Scientist: Let's start with the surface the binder covers. The target is a NADAR domain-containing protein, and the patch is built from helices and the loops beside them, with greasy side chains set among acidic and basic ones. The binder is a minibinder with three helices. Its structures, and every verdict on whether a mutation helps or hurts binding, are computed, not measured.
Target sequence: MYNIICFHKPEEPNGFLSNWYMSSFSDDEYGEFSSAEQYMMYRKAVFFGDDETARQVMVLSSPAEIKALGRLVKGFDQKLWDENKYEIVKRGVQLKFSQNKELMEHLLSFGGCVFAECSVSDRVWGIGLSMSSPDRFSVKKWRGENLLGRVLTEISGNSYPII
Starting binder sequence: SEEERSLRLEALVLALVRAQAAGSRAMQKGVVRIFRAQGYPVEDFDDADDGSDPEAVEQEVHDLIRDAMAEVRARRARR

Predicted structure:
Amino acid sequence: MYNIICFHKPEEPNGFLSNWYMSSFSDDEYGEFSSAEQYMMYRKAVFFGDDETARQVMVLSSPAEIKALGRLVKGFDQKLWDENKYEIVKRGVQLKFSQNKELMEHLLSFGGCVFAECSVSDRVWGIGLSMSSPDRFSVKKWRGENLLGRVLTEISGNSYPII
Amino acid sequence: SEEERSLRLEALVLALVRAQAAGSRAMQKGVVRIFRAQGYPVEDFDDADDGSDPEAVEQEVHDLIRDAMAEVRARRARR
């Protein structure tokens, strides 16, 4: 049995956990960012050598537009991305929380828990269930990989359940 | 020019986000077809045949992109 902390939109309770939450952080290798979504899409564009898209990602601030731009990365290879996306996103999320003390304190304040991104449409980063689903509190009923929830759980020093 | 291409890309991205927010599969397909015609492969888009017809909304897609271009020009003038 797990204490499950659910989140979805950046403007809702626990929204600071979302990759769409606006926060400033920097990566010594890759530059400065205004959200974890911007970090992920920049790293994706750089990973596949799409310099045009990488530059455009850095011009935008809207996470919705940045996500849409990430779908346009030239040279994209799903297998290579799947093999690397977890560690890339984990690095960006680690920087977000380690460089924003109030966010890190909030993340750690939940104690022993597992984080779950409640997105119906995102079965990779989220659980495939909404904030209104009672099943969101039952790991065995999740319909997605919850990779962002896993990243957050690990960064907070908690153990992620193996199913 | 590189600046013109960058402006058009930003506008097409904005148009796609607006088509998605409107819930119109036909308009989303229409915008994606224009991306592809301009050399963007758009590999992360569900092309499933759902009966929606992007040609039925061709003028609406054109208007959406024109409006997005105008907004992007305005944004850049404020930067």

Colleague: In the starting model, helix 1 does much of the covering. Binder L9, V13 and V17 lie along the target's Q56, A64, E65 and L69. F35 on helix 2 and V42 in the next loop cover the target's L72, while R75 on helix 3 pairs with its E65. This is the first incumbent, and a candidate replaces it only if predicted to bind better.

Scientist: The first candidate carries R76K, on helix 3. What happens?

Colleague: It is predicted to be strongly deleterious, so the incumbent stays. R76 only grazes the target's Q56, and with K76 the model finds no reliable placement for the binder. Lysine keeps the positive charge, so the contacts don't explain so large a drop.

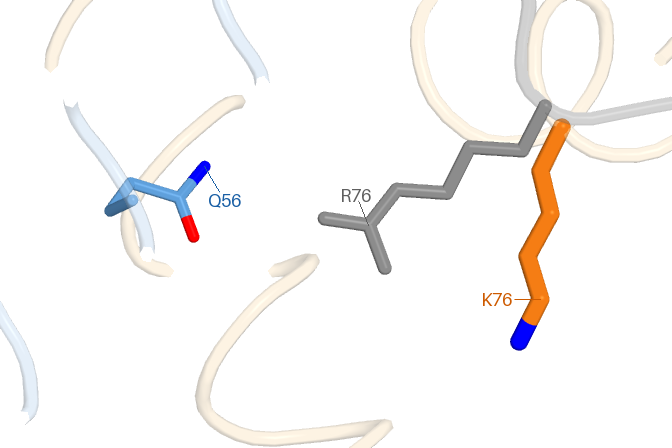
R76K laid onto the earlier design's pose beside target Q56, with the old side chain in gray, the new one in orange and the target in blue. Each close-up shows one of several predicted models, with close polar atoms joined by dashes; some don't hold up in repeat predictions, and the text doesn't count them.

Scientist: Next, D44G, in the loop after helix 2?

Colleague: This mutation is expected to hurt binding badly, and the incumbent is kept. D44 rests against the target's R71, an acid beside a base. Glycine has no side chain to offer there, which may be why the modelled placement becomes unreliable.

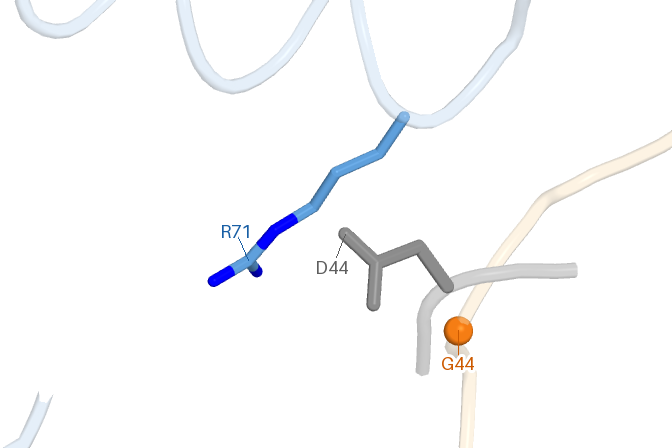
Close-up of D44G near target R71.

Scientist: And V17R, on helix 1?

Colleague: The modelled interaction gets much weaker, so V17 stays. Valine sits against the target's A64 and E65. Arginine could in principle pair with E65, but the model can't dock this candidate with any certainty. A likely reason is that a long, charged side chain suits this small, partly greasy spot poorly.

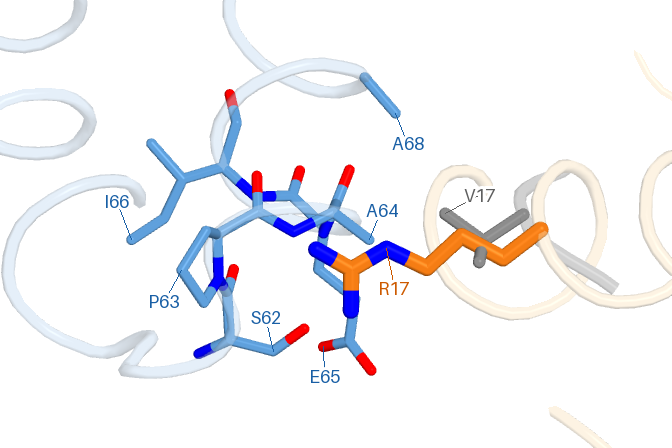
V17R laid onto the earlier design's pose, with target S62, P63, A64, E65, I66 and A68.

Scientist: R5S, near the start of helix 1?

Colleague: It is predicted to be beneficial, and S5 goes into the incumbent. R5 has a salt bridge with the target's E52 but also sits close to K74, another positive charge. S5 merely brushes E52. Losing the clash of like charges may outweigh losing the salt bridge.

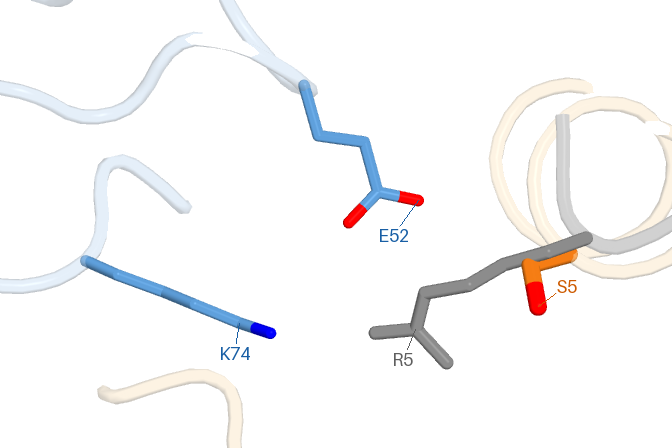
Close-up of R5S near target E52 and K74.

Scientist: Back to position 44, now with D44L?

Colleague: That one is predicted to be severely harmful, and D44 remains. In the current incumbent D44 has no lasting contact with the target, and L44 only skims Q78. A greasy side chain with no greasy partner gains little, though that alone hardly accounts for such a large loss.

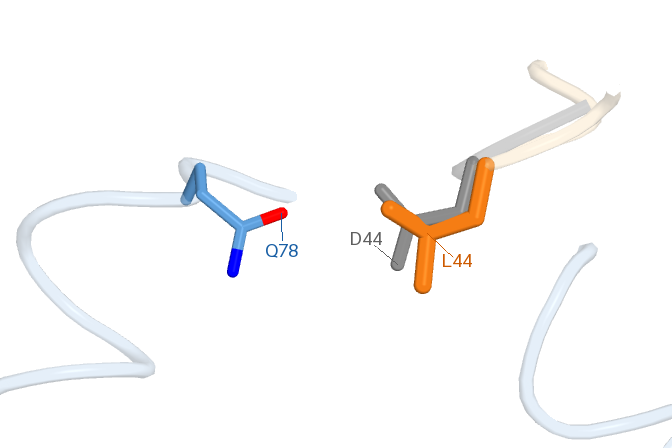
Close-up of D44L near target Q78.

Scientist: V13Q, in the middle of helix 1?

Colleague: Binding is predicted to be far worse, so V13 is retained. Valine covers the target's L69 and the flank of E65. With glutamine, the modelled complex loses its dependable pose, probably because a polar side chain is a poor match for leucine.

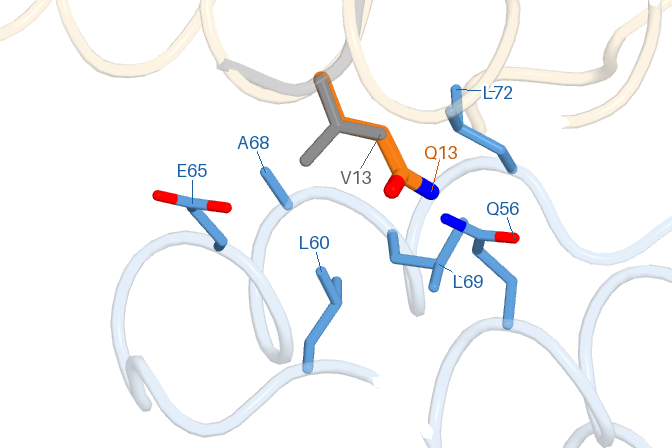
V13Q laid onto the earlier design's pose, with target Q56, L60, E65, A68, L69 and L72.

Scientist: E43F, in the loop next to D44?

Colleague: It is expected to hurt a great deal, and E43 holds its place. E43 forms a salt bridge with the target's K44, shares a backbone-to-backbone hydrogen bond with R71, and lies against R71 and F76. Phenylalanine might have suited F76, but it can't replace the charge pairing with K44. That may be why no trustworthy pose emerges.

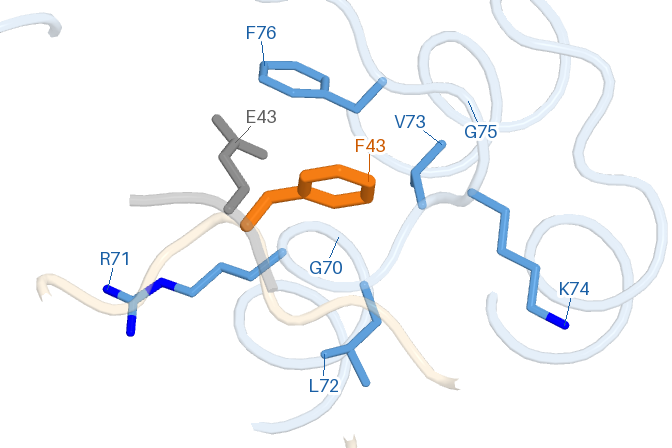
E43F laid onto the earlier design's pose, with target G70, R71, L72, V73, K74, G75 and F76.

Scientist: The same position again, with E43Q?

Colleague: This candidate is predicted to bind better and becomes the incumbent. The salt bridge to the target's K44 becomes a hydrogen bond, and the contacts with R71 and F76 persist. The Q43 side chain also hydrogen-bonds to the backbone of R71 and V73. The gain plausibly comes from glutamine's neutral, polar amide, which makes these bonds without needing a charge.

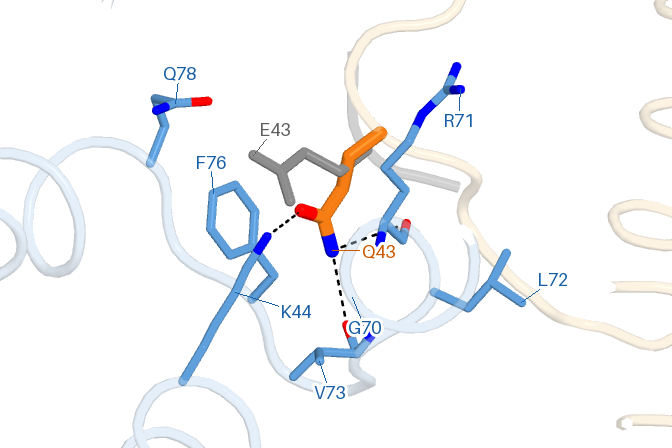
Close-up of E43Q with target K44, G70, R71, L72, V73, F76 and Q78.

Scientist: Q20E, further along helix 1?

Colleague: The modelled interaction gets stronger, and E20 is carried forward. Q20 hardly reaches the target's R71, whereas E20 forms a salt bridge with it. Opposite charges are the likely reason.

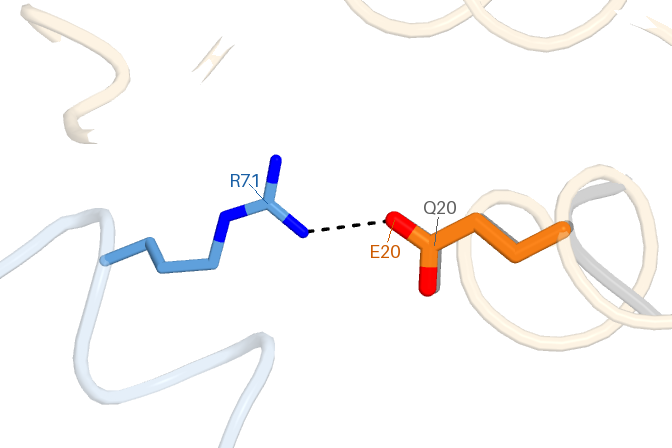
Close-up of Q20E near target R71.

Scientist: Q43P, on this new incumbent?

Colleague: It is predicted to be highly deleterious, so Q43 stays. P43 keeps only light touches on the target's R71 and F76, and the hydrogen bonds to K44, R71 and V73 vanish. D44 gains a salt bridge with K44 and contact with R71, but L9 loses L69 and R79 loses its hydrogen bond to the backbone of V59. Proline has no polar side chain, which probably explains much of the damage.

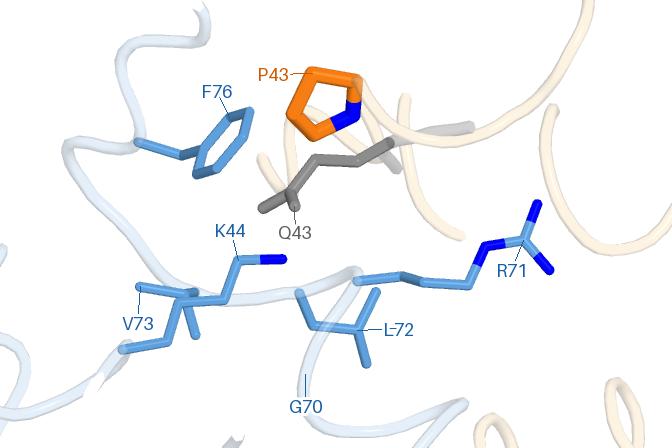
Close-up of Q43P with target K44, G70, R71, L72, V73 and F76.

Scientist: F35L, on helix 2?

Colleague: A large gain is predicted, and L35 joins the incumbent. Both side chains rest on the target's L72, and binder P41 now also covers K74. Leucine is smaller and still greasy, so it may simply fit L72 better, but the contacts don't account for the size of the benefit.

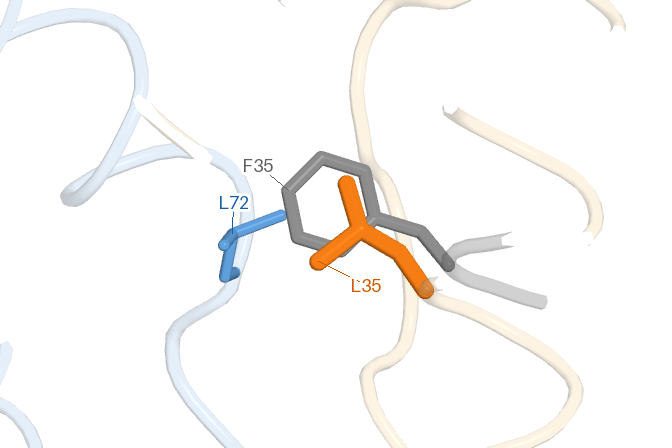
Close-up of F35L near target L72.

Scientist: Does Q43P behave differently with L35 in place?

Colleague: No, it is again expected to be very harmful, and the incumbent is unchanged. P43 just grazes the target's R71, and Q43's hydrogen bonds are gone. P41 also comes off K74, and D44 loses its backbone hydrogen bond to R71. As before, the missing polar side chain is the likeliest cause.

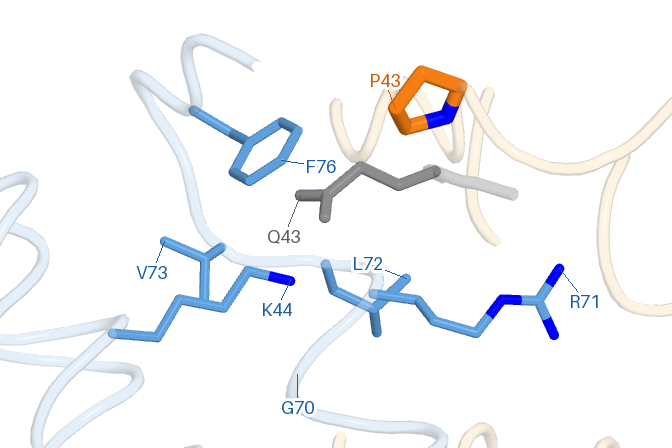
Close-up of Q43P, in the design with L35, with target K44, G70, R71, L72, V73 and F76.

Scientist: And D44G, tried again on this incumbent?

Colleague: Here it is predicted to be neutral, and D44 is kept. D44 now reaches the target's R71 through a backbone hydrogen bond, and G44 only touches R71 lightly. Since the aspartate side chain isn't making that bond, removing it may cost little. In the starting design, that side chain did lie against R71.

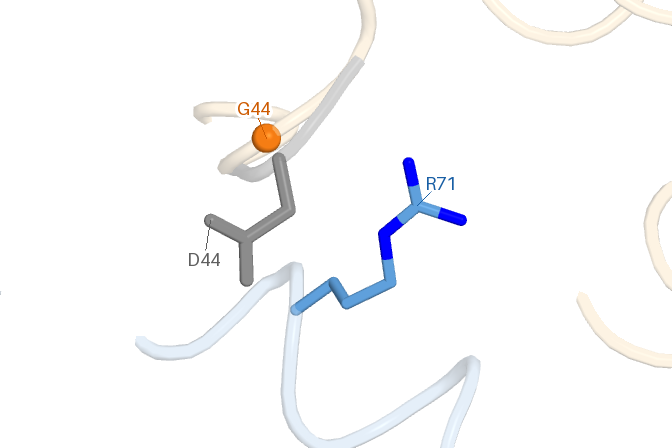
Close-up of D44G, in the design with L35, near target R71.

Scientist: R76K, also revisited?

Colleague: This time it looks harmless in the predictions, with no gain, so R76 stays. R76 barely meets the target's Q56, and K76 has no lasting contact at all. Little contact was there to lose, and the positive charge is kept.

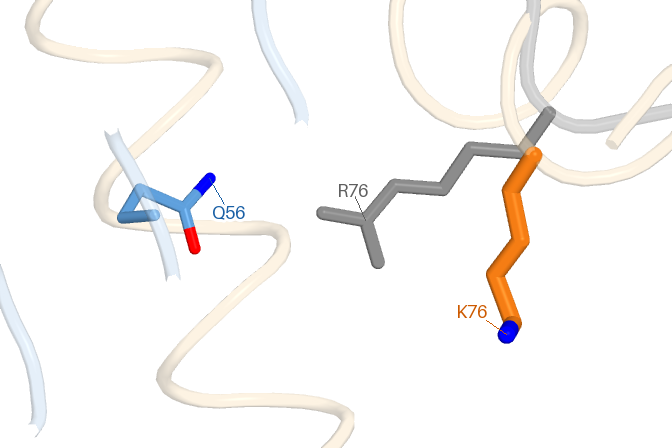
Close-up of R76K, in the design with L35, near target Q56.

Scientist: L35E, at the helix 2 position facing L72?

Colleague: It is predicted to bind worse, and L35 remains. E35 gives up the target's L72 for a salt bridge with R71, and the whole pose shifts. L12 and L16 gain contacts with L72 and A68, while S6 loses its hydrogen bonds to Q56 and L9 moves off Q56. The new charge pair apparently doesn't make up for the greasy contact and the rearrangement.

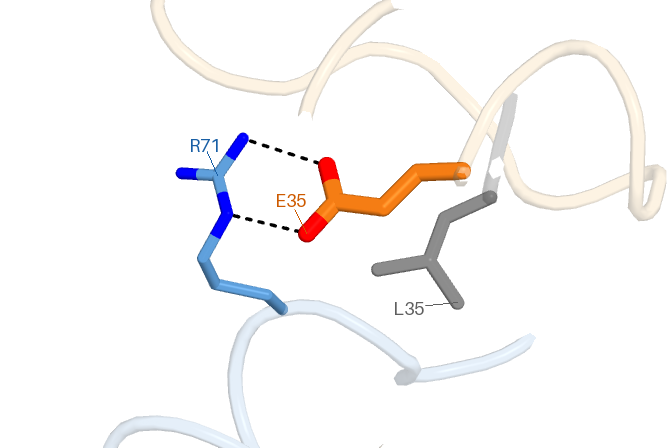
L35E in its new pose, with the old binder laid onto it, near target R71.

Scientist: So which design stands at the end?

Colleague: The incumbent with R5S, E43Q, Q20E and L35 in place of F35. It is predicted to bind far better than the starting design, and its modelled pose is a confident one. Whether it binds in reality is unknown.
Final binder sequence: SEEESSLRLEALVLALVRAEAAGSRAMQKGVVRILRAQGYPVQDFDDADDGSDPEAVEQEVHDLIRDAMAEVRARRARR

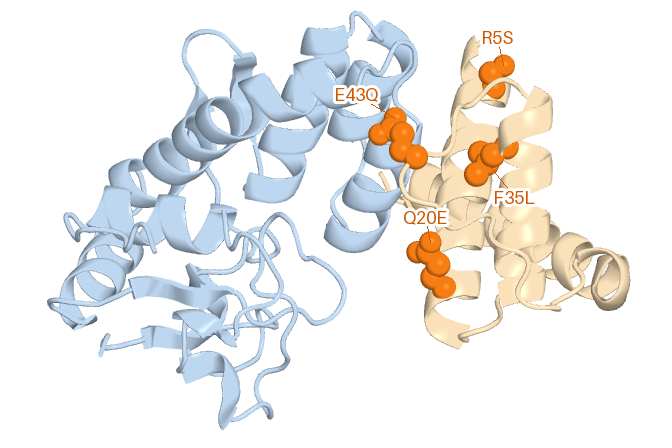
The whole final complex, with the target in pale blue, the binder in pale orange and the side chains that differ from the start as orange spheres.

Scientist: What does this target want from a binder?

Colleague: The predictions favor a greasy stripe on helix 1. V13 and V17 should stay small and greasy against the target's A64, E65 and L69, since glutamine at 13 and arginine at 17 are both expected to hurt badly. L9 belongs to the same stripe but was never varied. Position 35 wants a greasy side chain on L72: leucine is favored over phenylalanine, and glutamate is worse than leucine even with a salt bridge to R71.

Scientist: And the polar positions?

Colleague: Position 43 carries the loop. Glutamine is favored there for its hydrogen bonds to the target's K44, R71 and V73; glutamate is weaker, and phenylalanine and proline are much worse. Position 20 wants an acid for R71. Position 5 favors small, polar serine over an arginine close to K74. R75, which pairs with E65, is untested, as is E10, which sits near that same acid and might be worth varying.

Scientist: Which lessons are less certain?

Colleague: Positions 44 and 76. D44G and R76K are predicted to be very harmful in the starting design yet neutral in the later one, so their effect depends on the rest of the binder. Leucine at 44 also looks poor, but it was tried only in an earlier incumbent. Overall, avoid putting charged or polar side chains into the greasy stripe, placing like charges together, or giving up the hydrogen bonds at position 43.